Designing a nanobody against the His-Xaa-Ser system protein HxsD

How does a binder grip a surface where acidic side chains lie among greasy ones? Burying nonpolar groups pays, but stripping water from a nearby carboxylate costs energy unless a polar partner takes its place. This is the problem posed by a largely helical site on the His-Xaa-Ser system protein HxsD from the DPANN group. All structures here are computed rather than measured, and every verdict on binding comes from a prediction about the interface.

The target sequence, which may be one domain of the protein: MCLENVNIDEKSKTMTVKLNPQLYSSSCVMRASYRFTDDFNVKVDGDPMSELEVRFSPKEEEDNPSEKDWRDLVDVFYNELIHTNVEEEQARRYADTRNALIGAAMKTIIEVPHKKKEKVAEK

The starting binder, a 117-residue nanobody: DVQLVESGGGVVQPGGSLRLSCVASGYLLELYDFGWYRQAPGKEREKVAHIDKYGRTDYADSAKGRFTISRDESKNTVYLQMNSLRPEDTAAYYCRASLNMVGKSYWGQGTLVTVSS

Numbering is sequential along each chain, not by an antibody scheme. In the starting model, the binder's CDR1 loop lays Tyr27, Leu28, Glu30 and Leu31 against target helices. From CDR2, Lys53 pairs with target Asp69 and Asp72, with Tyr54 alongside. From CDR3, Leu99 and Lys104 meet target Asp39, Val102 touches target Phe40, and Met101 packs against target Phe40, Pro65, Asp69, Trp70 and Leu73. Each design below makes replacements in the incumbent, the best binder so far, and is compared with it.

1. Glu30→Gly + Tyr54→Asp is disfavored by the calculation. Glycine gives up most of Glu30's contact with target Val76. In CDR2, Tyr54 packs against target Lys68 and Asp72 and hydrogen-bonds to the latter, whereas aspartate forms a salt bridge with Lys68 but sits near the like charge of Asp72. Binder Leu28 also loses target Asp39. Reduced CDR1 packing may be the cost, though the replacements cannot be judged separately here. The starting design stays.

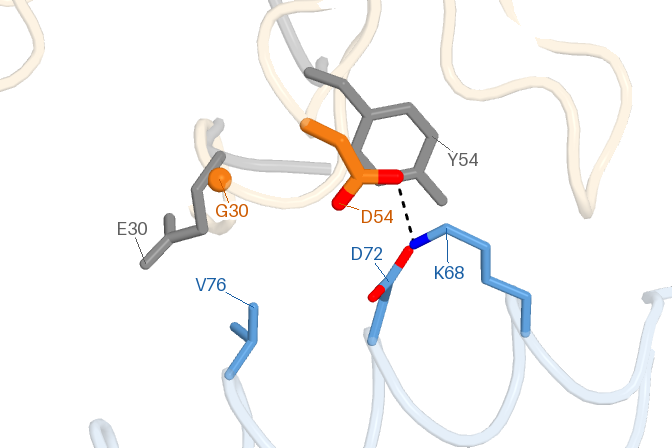
Tyr54→Asp and Glu30→Gly near target Lys68, Asp72 and Val76, with old side chains gray, new ones orange and target residues blue. Here and below, any dashes link polar atoms that lie close in one sampled model; the description keeps to bonds found in a majority of the models.

2. With Leu31→Ile + Tyr106→Phe, predicted affinity decreases sharply. Leu31 normally nestles against target Asp72, Leu73 and Val76, while Tyr106 in CDR3 only grazes target Asp39. The variant yields no reliable model of the complex. Isoleucine branches closer to the backbone than leucine and may fit this helix face poorly, but the missing hydroxyl at 106 could also matter.

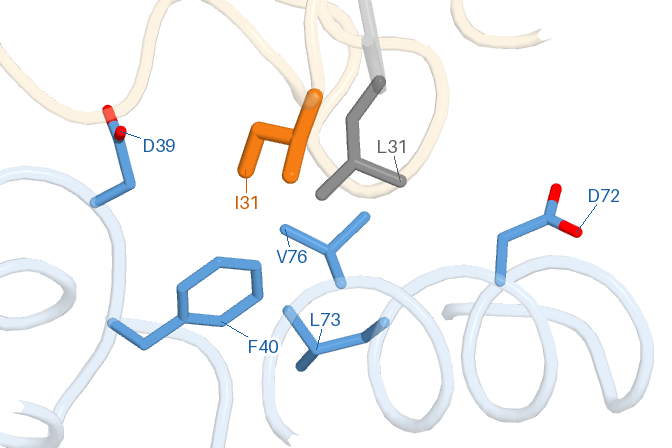
Leu31→Ile with target Asp39, Phe40, Asp72, Leu73 and Val76.

3. Tyr27→Leu + Leu28→Asp is strongly disfavored by the calculation. In the incumbent, these CDR1 residues cover target Arg35, Phe36 and Asp39; their replacements cannot be placed with confidence. Position 27 loses its ring, and position 28 gains a carboxylate where it would face a phenyl ring and another acid. Either could plausibly upset the fit.

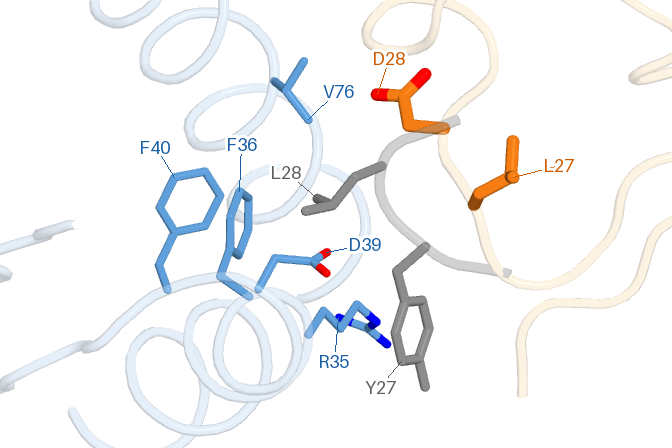
Leu28→Asp and Tyr27→Leu laid onto the earlier design's pose, with target Arg35, Phe36, Asp39, Phe40 and Val76.

4. For Glu30→Tyr + Tyr54→Val, predicted affinity decreases by a wide margin. A bulky ring replaces the flexible chain that rests on target Val76, and valine cannot supply Tyr54's hydrogen bond to target Asp72. No dependable binding arrangement emerges, so the cause remains uncertain, and the starting design is still the incumbent.

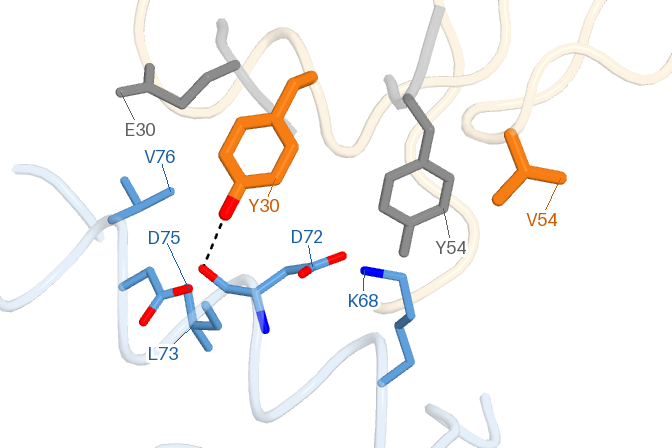
Glu30→Tyr and Tyr54→Val with target Lys68, Asp72, Leu73, Asp75 and Val76.

5. Ser98→Asp is favored by the calculation and becomes the incumbent. Neither side chain at this CDR3 position makes a lasting contact with the target. Elsewhere, the binder's framework residue Asp1 no longer lies close to the like charge of target Asp38. That relief, or a change in how the loop is held, might help, but direct contacts do not explain the gain.

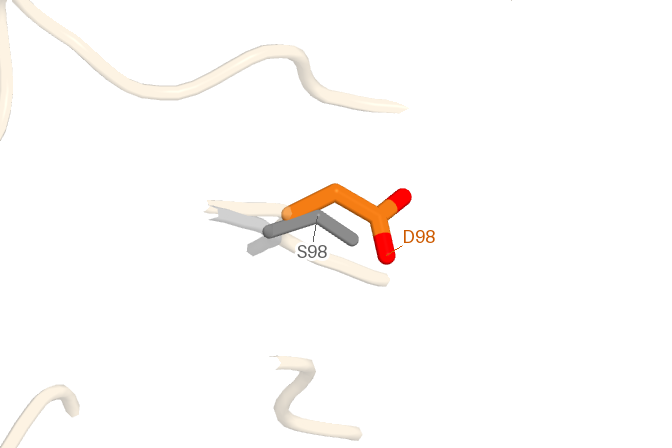
Ser98→Asp, with no target residue close enough to be drawn.

6. After Leu99→Tyr, predicted affinity decreases steeply. Leucine in CDR3 packs against target Asp39, and tyrosine keeps that contact while also reaching target Phe40. In CDR1, however, Tyr27 loses target Arg35 and Leu28 loses target Asp39. The larger ring seems to win its extra contact by unseating the neighboring loop, so a replacement has to be read across the whole interface. Leu99 stays.

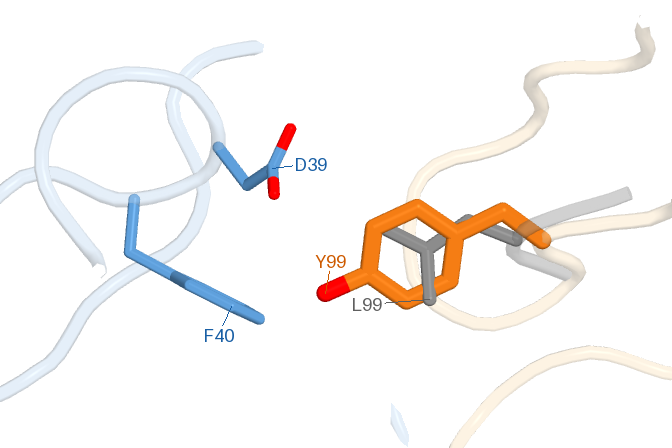
Leu99→Tyr beside target Asp39 and Phe40.

7. The calculation heavily disfavors Leu31→Arg + Lys104→His, and the pair is dropped. No trustworthy complex is available to inspect. Arginine would bring a charge to the nonpolar patch of target Leu73 and Val76. Histidine, shorter than lysine and mostly neutral, is unlikely to reproduce Lys104's salt bridge with target Asp39 and hydrogen bond to the backbone of target Asp38. Either change could be responsible.

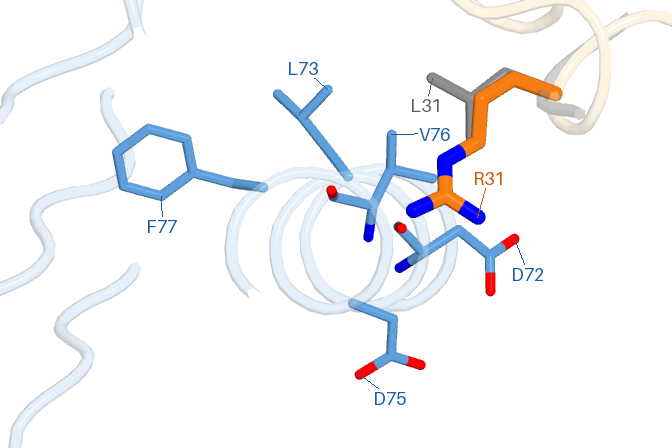
Leu31→Arg laid onto the earlier design's pose, with target Asp72, Leu73, Asp75, Val76 and Phe77.

8. With Tyr27→Phe + Tyr54→Asp, predicted affinity increases, and both are carried forward. Phenylalanine keeps the packing on target Arg35 and adds target Phe36, perhaps because a ring without a hydroxyl settles more easily against a nonpolar neighbor. Asp54 again trades tyrosine's contacts for a salt bridge to target Lys68, near the like charge of Asp72, against which binder Lys53 now packs. Since Asp54 also appears in design 1, it is evidently compatible with either outcome, and its own contribution is unresolved.

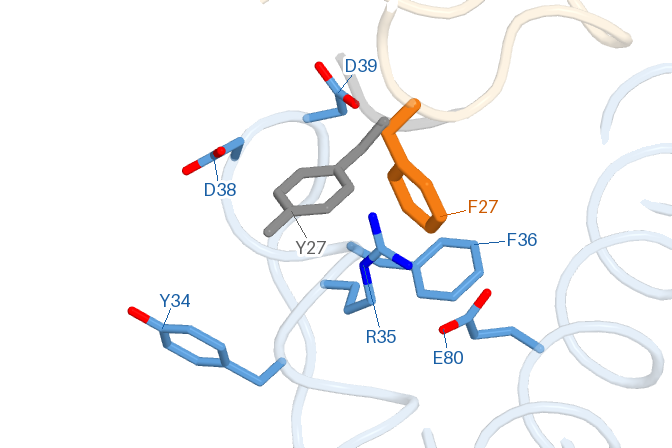
Tyr27→Phe with target Tyr34, Arg35, Phe36, Asp38, Asp39 and Glu80.

9. Lys53→Arg + Val102→Ala is favored by the calculation and takes over as the incumbent. Arginine preserves lysine's salt bridges to target Asp69 and Asp72, although it comes near the positive charge of target Lys68. Its broad guanidinium group may suit neighboring carboxylates. In CDR3, alanine retains valine's contact with target Phe40 and adds Asp39, suggesting that a smaller side chain lets the loop sit closer. The gain belongs to the pair.

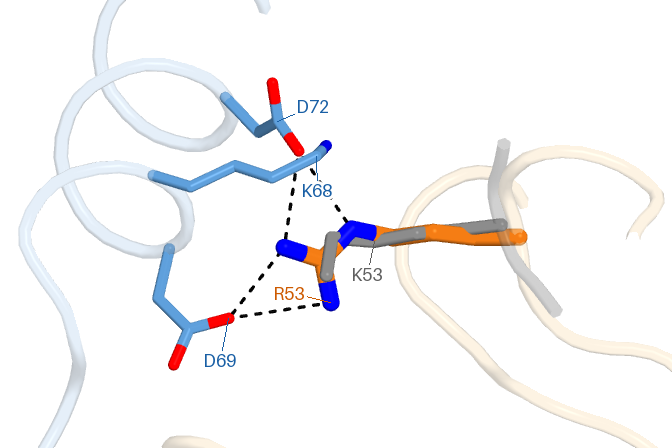
Lys53→Arg with target Lys68, Asp69 and Asp72.

10. Predicted affinity decreases with Arg53→Pro. Proline has no persistent contact with the target, so the salt bridges to target Asp69 and Asp72 disappear, along with the close approach to Lys68. The attraction apparently outweighs that repulsion, although proline may also distort the CDR2 backbone. Arg53 is retained.

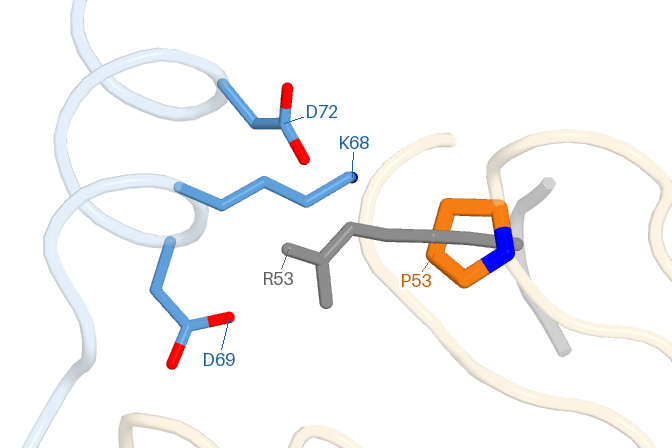
Arg53→Pro with target Lys68, Asp69 and Asp72.

11. Asn100→Ser leaves predicted affinity essentially unchanged. Both small polar side chains merely brush target Asp63, which lies in a loop. This CDR3 position probably contributes little directly, and the incumbent keeps its asparagine.

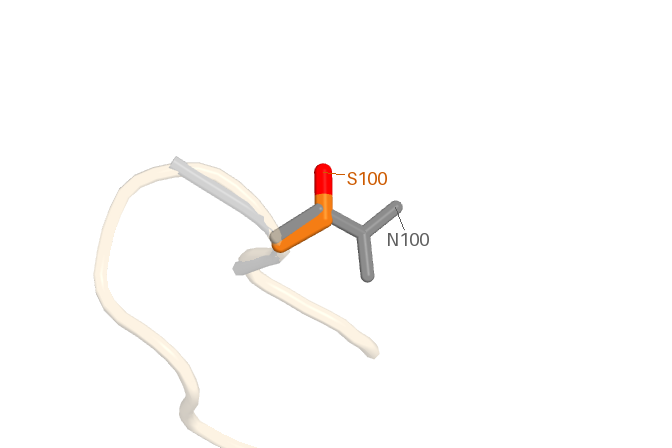
Asn100→Ser, with no target residue near enough to appear.

12. Leu28→Lys + Ala102→Met is strongly disfavored by the calculation. Lysine still touches target Phe36 but exchanges Asp39 for Val76, forming no salt bridge despite the nearby acid. Methionine keeps target Phe40 and reaches Pro58, yet it too leaves Asp39. Losing the close fit around that target residue from both CDR1 and CDR3 is a plausible explanation.

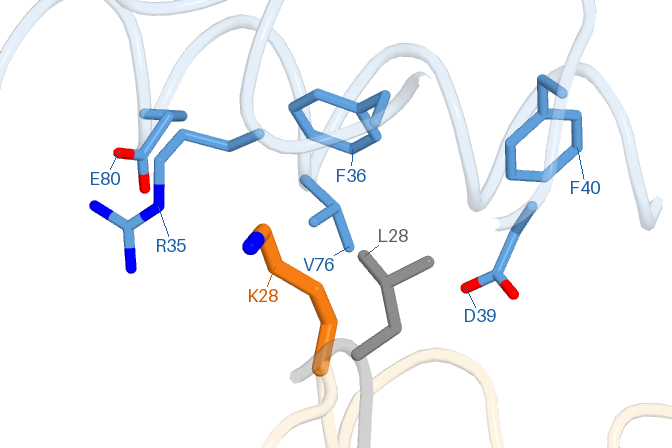
Leu28→Lys with target Arg35, Phe36, Asp39, Phe40, Val76 and Glu80.

13. With Ala102→Pro, predicted affinity decreases greatly. Proline touches target Asp39 and Phe40 just as alanine does, so the changes of interest lie elsewhere in CDR3: Leu99 loses target Asp39, and Lys104 loses its hydrogen bond to the backbone of target Asp38. Proline restricts backbone angles and lacks an amide hydrogen, and it probably bends the loop out of register.

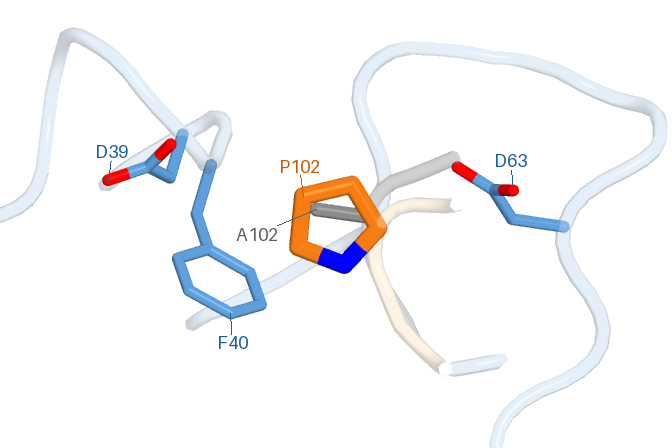
Ala102→Pro with target Asp39, Phe40 and Asp63.

14. The calculation disfavors Arg53→Tyr + Ala102→Lys by a large margin. Tyrosine removes the positive charge that pairs with target Asp69 and Asp72, while lysine puts a long charged chain where a methyl group meets target Asp39 and Phe40. Both look costly, but the complex is too uncertain to assign blame. Design 9 remains the incumbent.

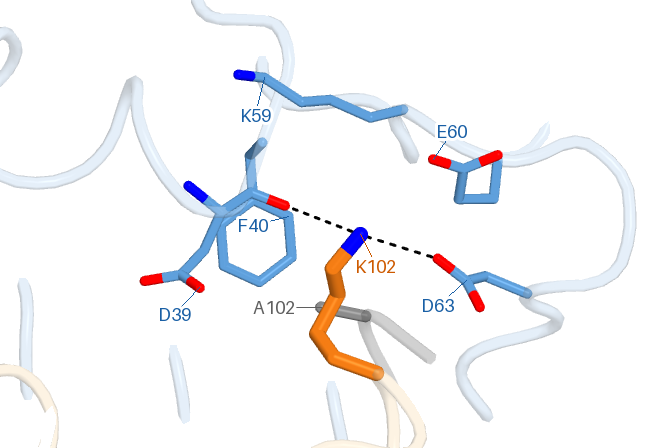
Ala102→Lys with target Asp39, Phe40, Lys59, Glu60 and Asp63.

15. For Phe27→Tyr + Ala102→Leu, predicted affinity decreases. With its hydroxyl restored, the CDR1 ring leaves target Phe36 and only skims Arg35 and Asp38. Leucine keeps alanine's contacts and extends to target Asp63, but binder Leu99 loses target Asp39. Weaker ring packing and crowding in CDR3 may each contribute, and neither replacement is kept.

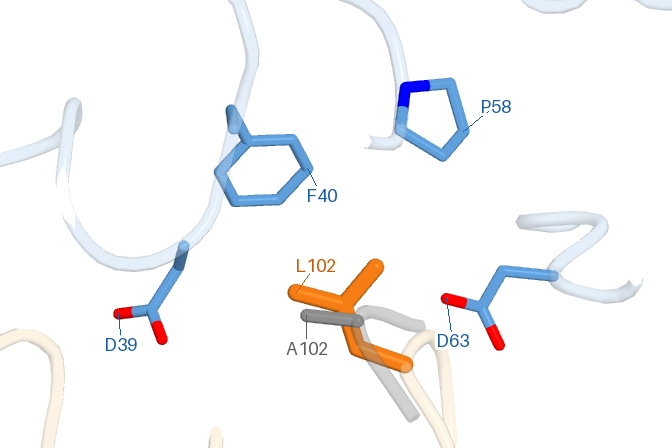
Ala102→Leu with target Asp39, Phe40, Pro58 and Asp63.

16. Phe27→His is disfavored by the calculation. Histidine still lies against target Arg35 but loses Phe36, and binder Ala102 slips away from target Phe40. Because this replacement is made alone, it gives the clearest evidence that position 27 prefers phenylalanine's nonpolar ring to a smaller, more polar one.

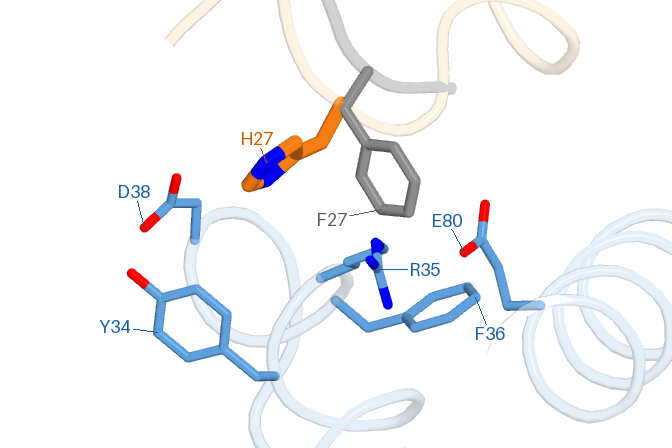
Phe27→His with target Tyr34, Arg35, Phe36, Asp38 and Glu80.

17. Predicted affinity decreases drastically with Leu28→Tyr + Asp54→Lys. Tyrosine keeps leucine's packing on target Phe36 and Asp39 and adds hydrogen bonds to Asp39 and the backbone of Arg35. Binder Tyr32 and Asp1 also gain hydrogen bonds, though Asp1 again approaches the like charge of target Asp38. Meanwhile, binder Phe27 loses target Phe36, and Lys54 turns the salt bridge with target Lys68 into a meeting of positive charges. The new hydrogen bonds apparently cannot offset the repulsion, the disturbed packing or both.

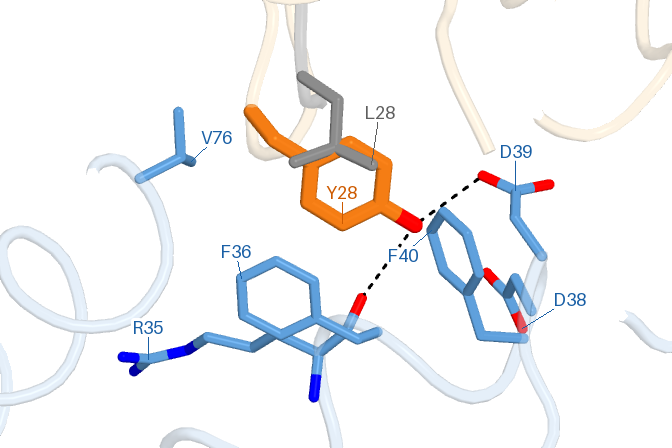
Leu28→Tyr with target Arg35, Phe36, Asp38, Asp39, Phe40 and Val76.

18. The calculation disfavors Ala102→Ser, so alanine stays. Serine keeps the contact with target Asp39 but loses Phe40. The side chains differ only by a hydroxyl, which suggests that smallness is not enough here and that the target's ring prefers a nonpolar partner.

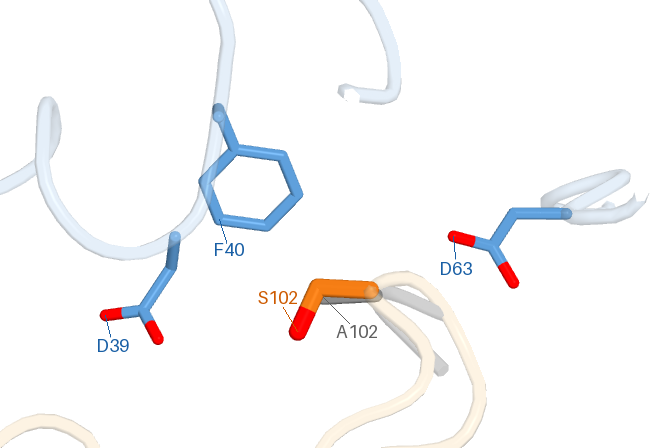
Ala102→Ser with target Asp39, Phe40 and Asp63.

19. With Leu28→Val + Leu31→Val, predicted affinity decreases sharply. Val28 holds target Phe36 but falls short of Asp39, while Val31 holds target Asp72 but loses Leu73 and Val76. Binder Glu30 also comes off Val76. Both replacements remain nonpolar, so the likely fault is that the shorter, branched side chains cannot fill the space against the helices.

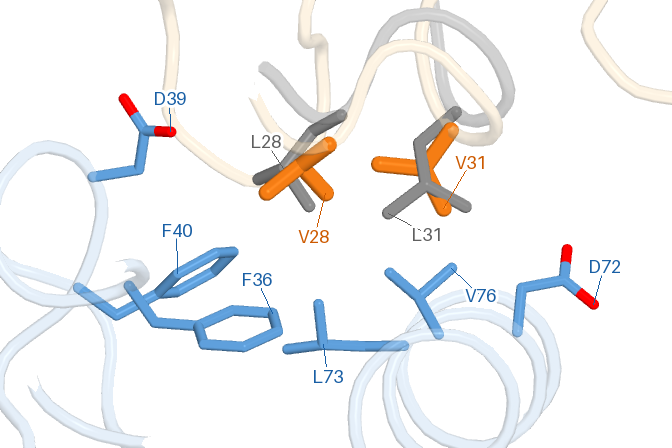
Leu28→Val and Leu31→Val with target Phe36, Asp39, Phe40, Asp72, Leu73 and Val76.

The best binder overall is design 9, which carries Tyr27→Phe + Lys53→Arg + Tyr54→Asp + Ser98→Asp + Val102→Ala. The calculation favors it far above the starting design and models its interface with confidence.

Its sequence: DVQLVESGGGVVQPGGSLRLSCVASGFLLELYDFGWYRQAPGKEREKVAHIDRDGRTDYADSAKGRFTISRDESKNTVYLQMNSLRPEDTAAYYCRADLNMAGKSYWGQGTLVTVSS

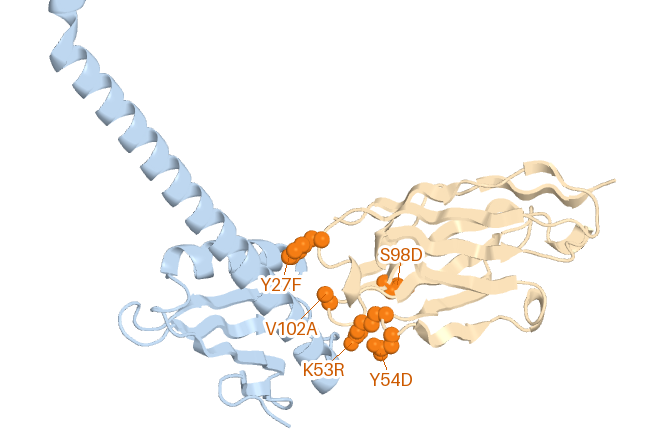
The whole final complex, with the target pale blue, the binder pale orange and side chains that differ from the start as orange spheres.

What does this target want from a binder? The predictions favor closely fitted nonpolar side chains in CDR1: phenylalanine at 27 against target Arg35 and Phe36, leucine at 28 against Phe36 and Asp39, and leucine at 31 against Asp72, Leu73 and Val76, with binder Glu30 also resting on Val76. Every design that alters either leucine is strongly disfavored, although each contains a second replacement.

In CDR2, the predictions favor a positive side chain at 53 for target Asp69 and Asp72. Aspartate at 54 complements target Lys68, but it is never tested alone. In CDR3, they favor leucine at 99 and a small nonpolar residue at 102, fitted around target Asp39 and Phe40. Binder Met101 packs against target Phe40, Pro65 and Asp69, and binder Lys104 engages target Asp38 and Asp39, though the first is never varied and the second only in a pair. Aspartate at 98 is favored for unclear reasons, and position 100 tolerates serine.

The predictions argue against a more polar ring at 27, a bulky ring at 99, loss of the charge at 53, and proline or serine at 102, where long side chains also appear only in disfavored designs. Above all, they favor keeping the existing packing intact over adding a contact that displaces its neighbors.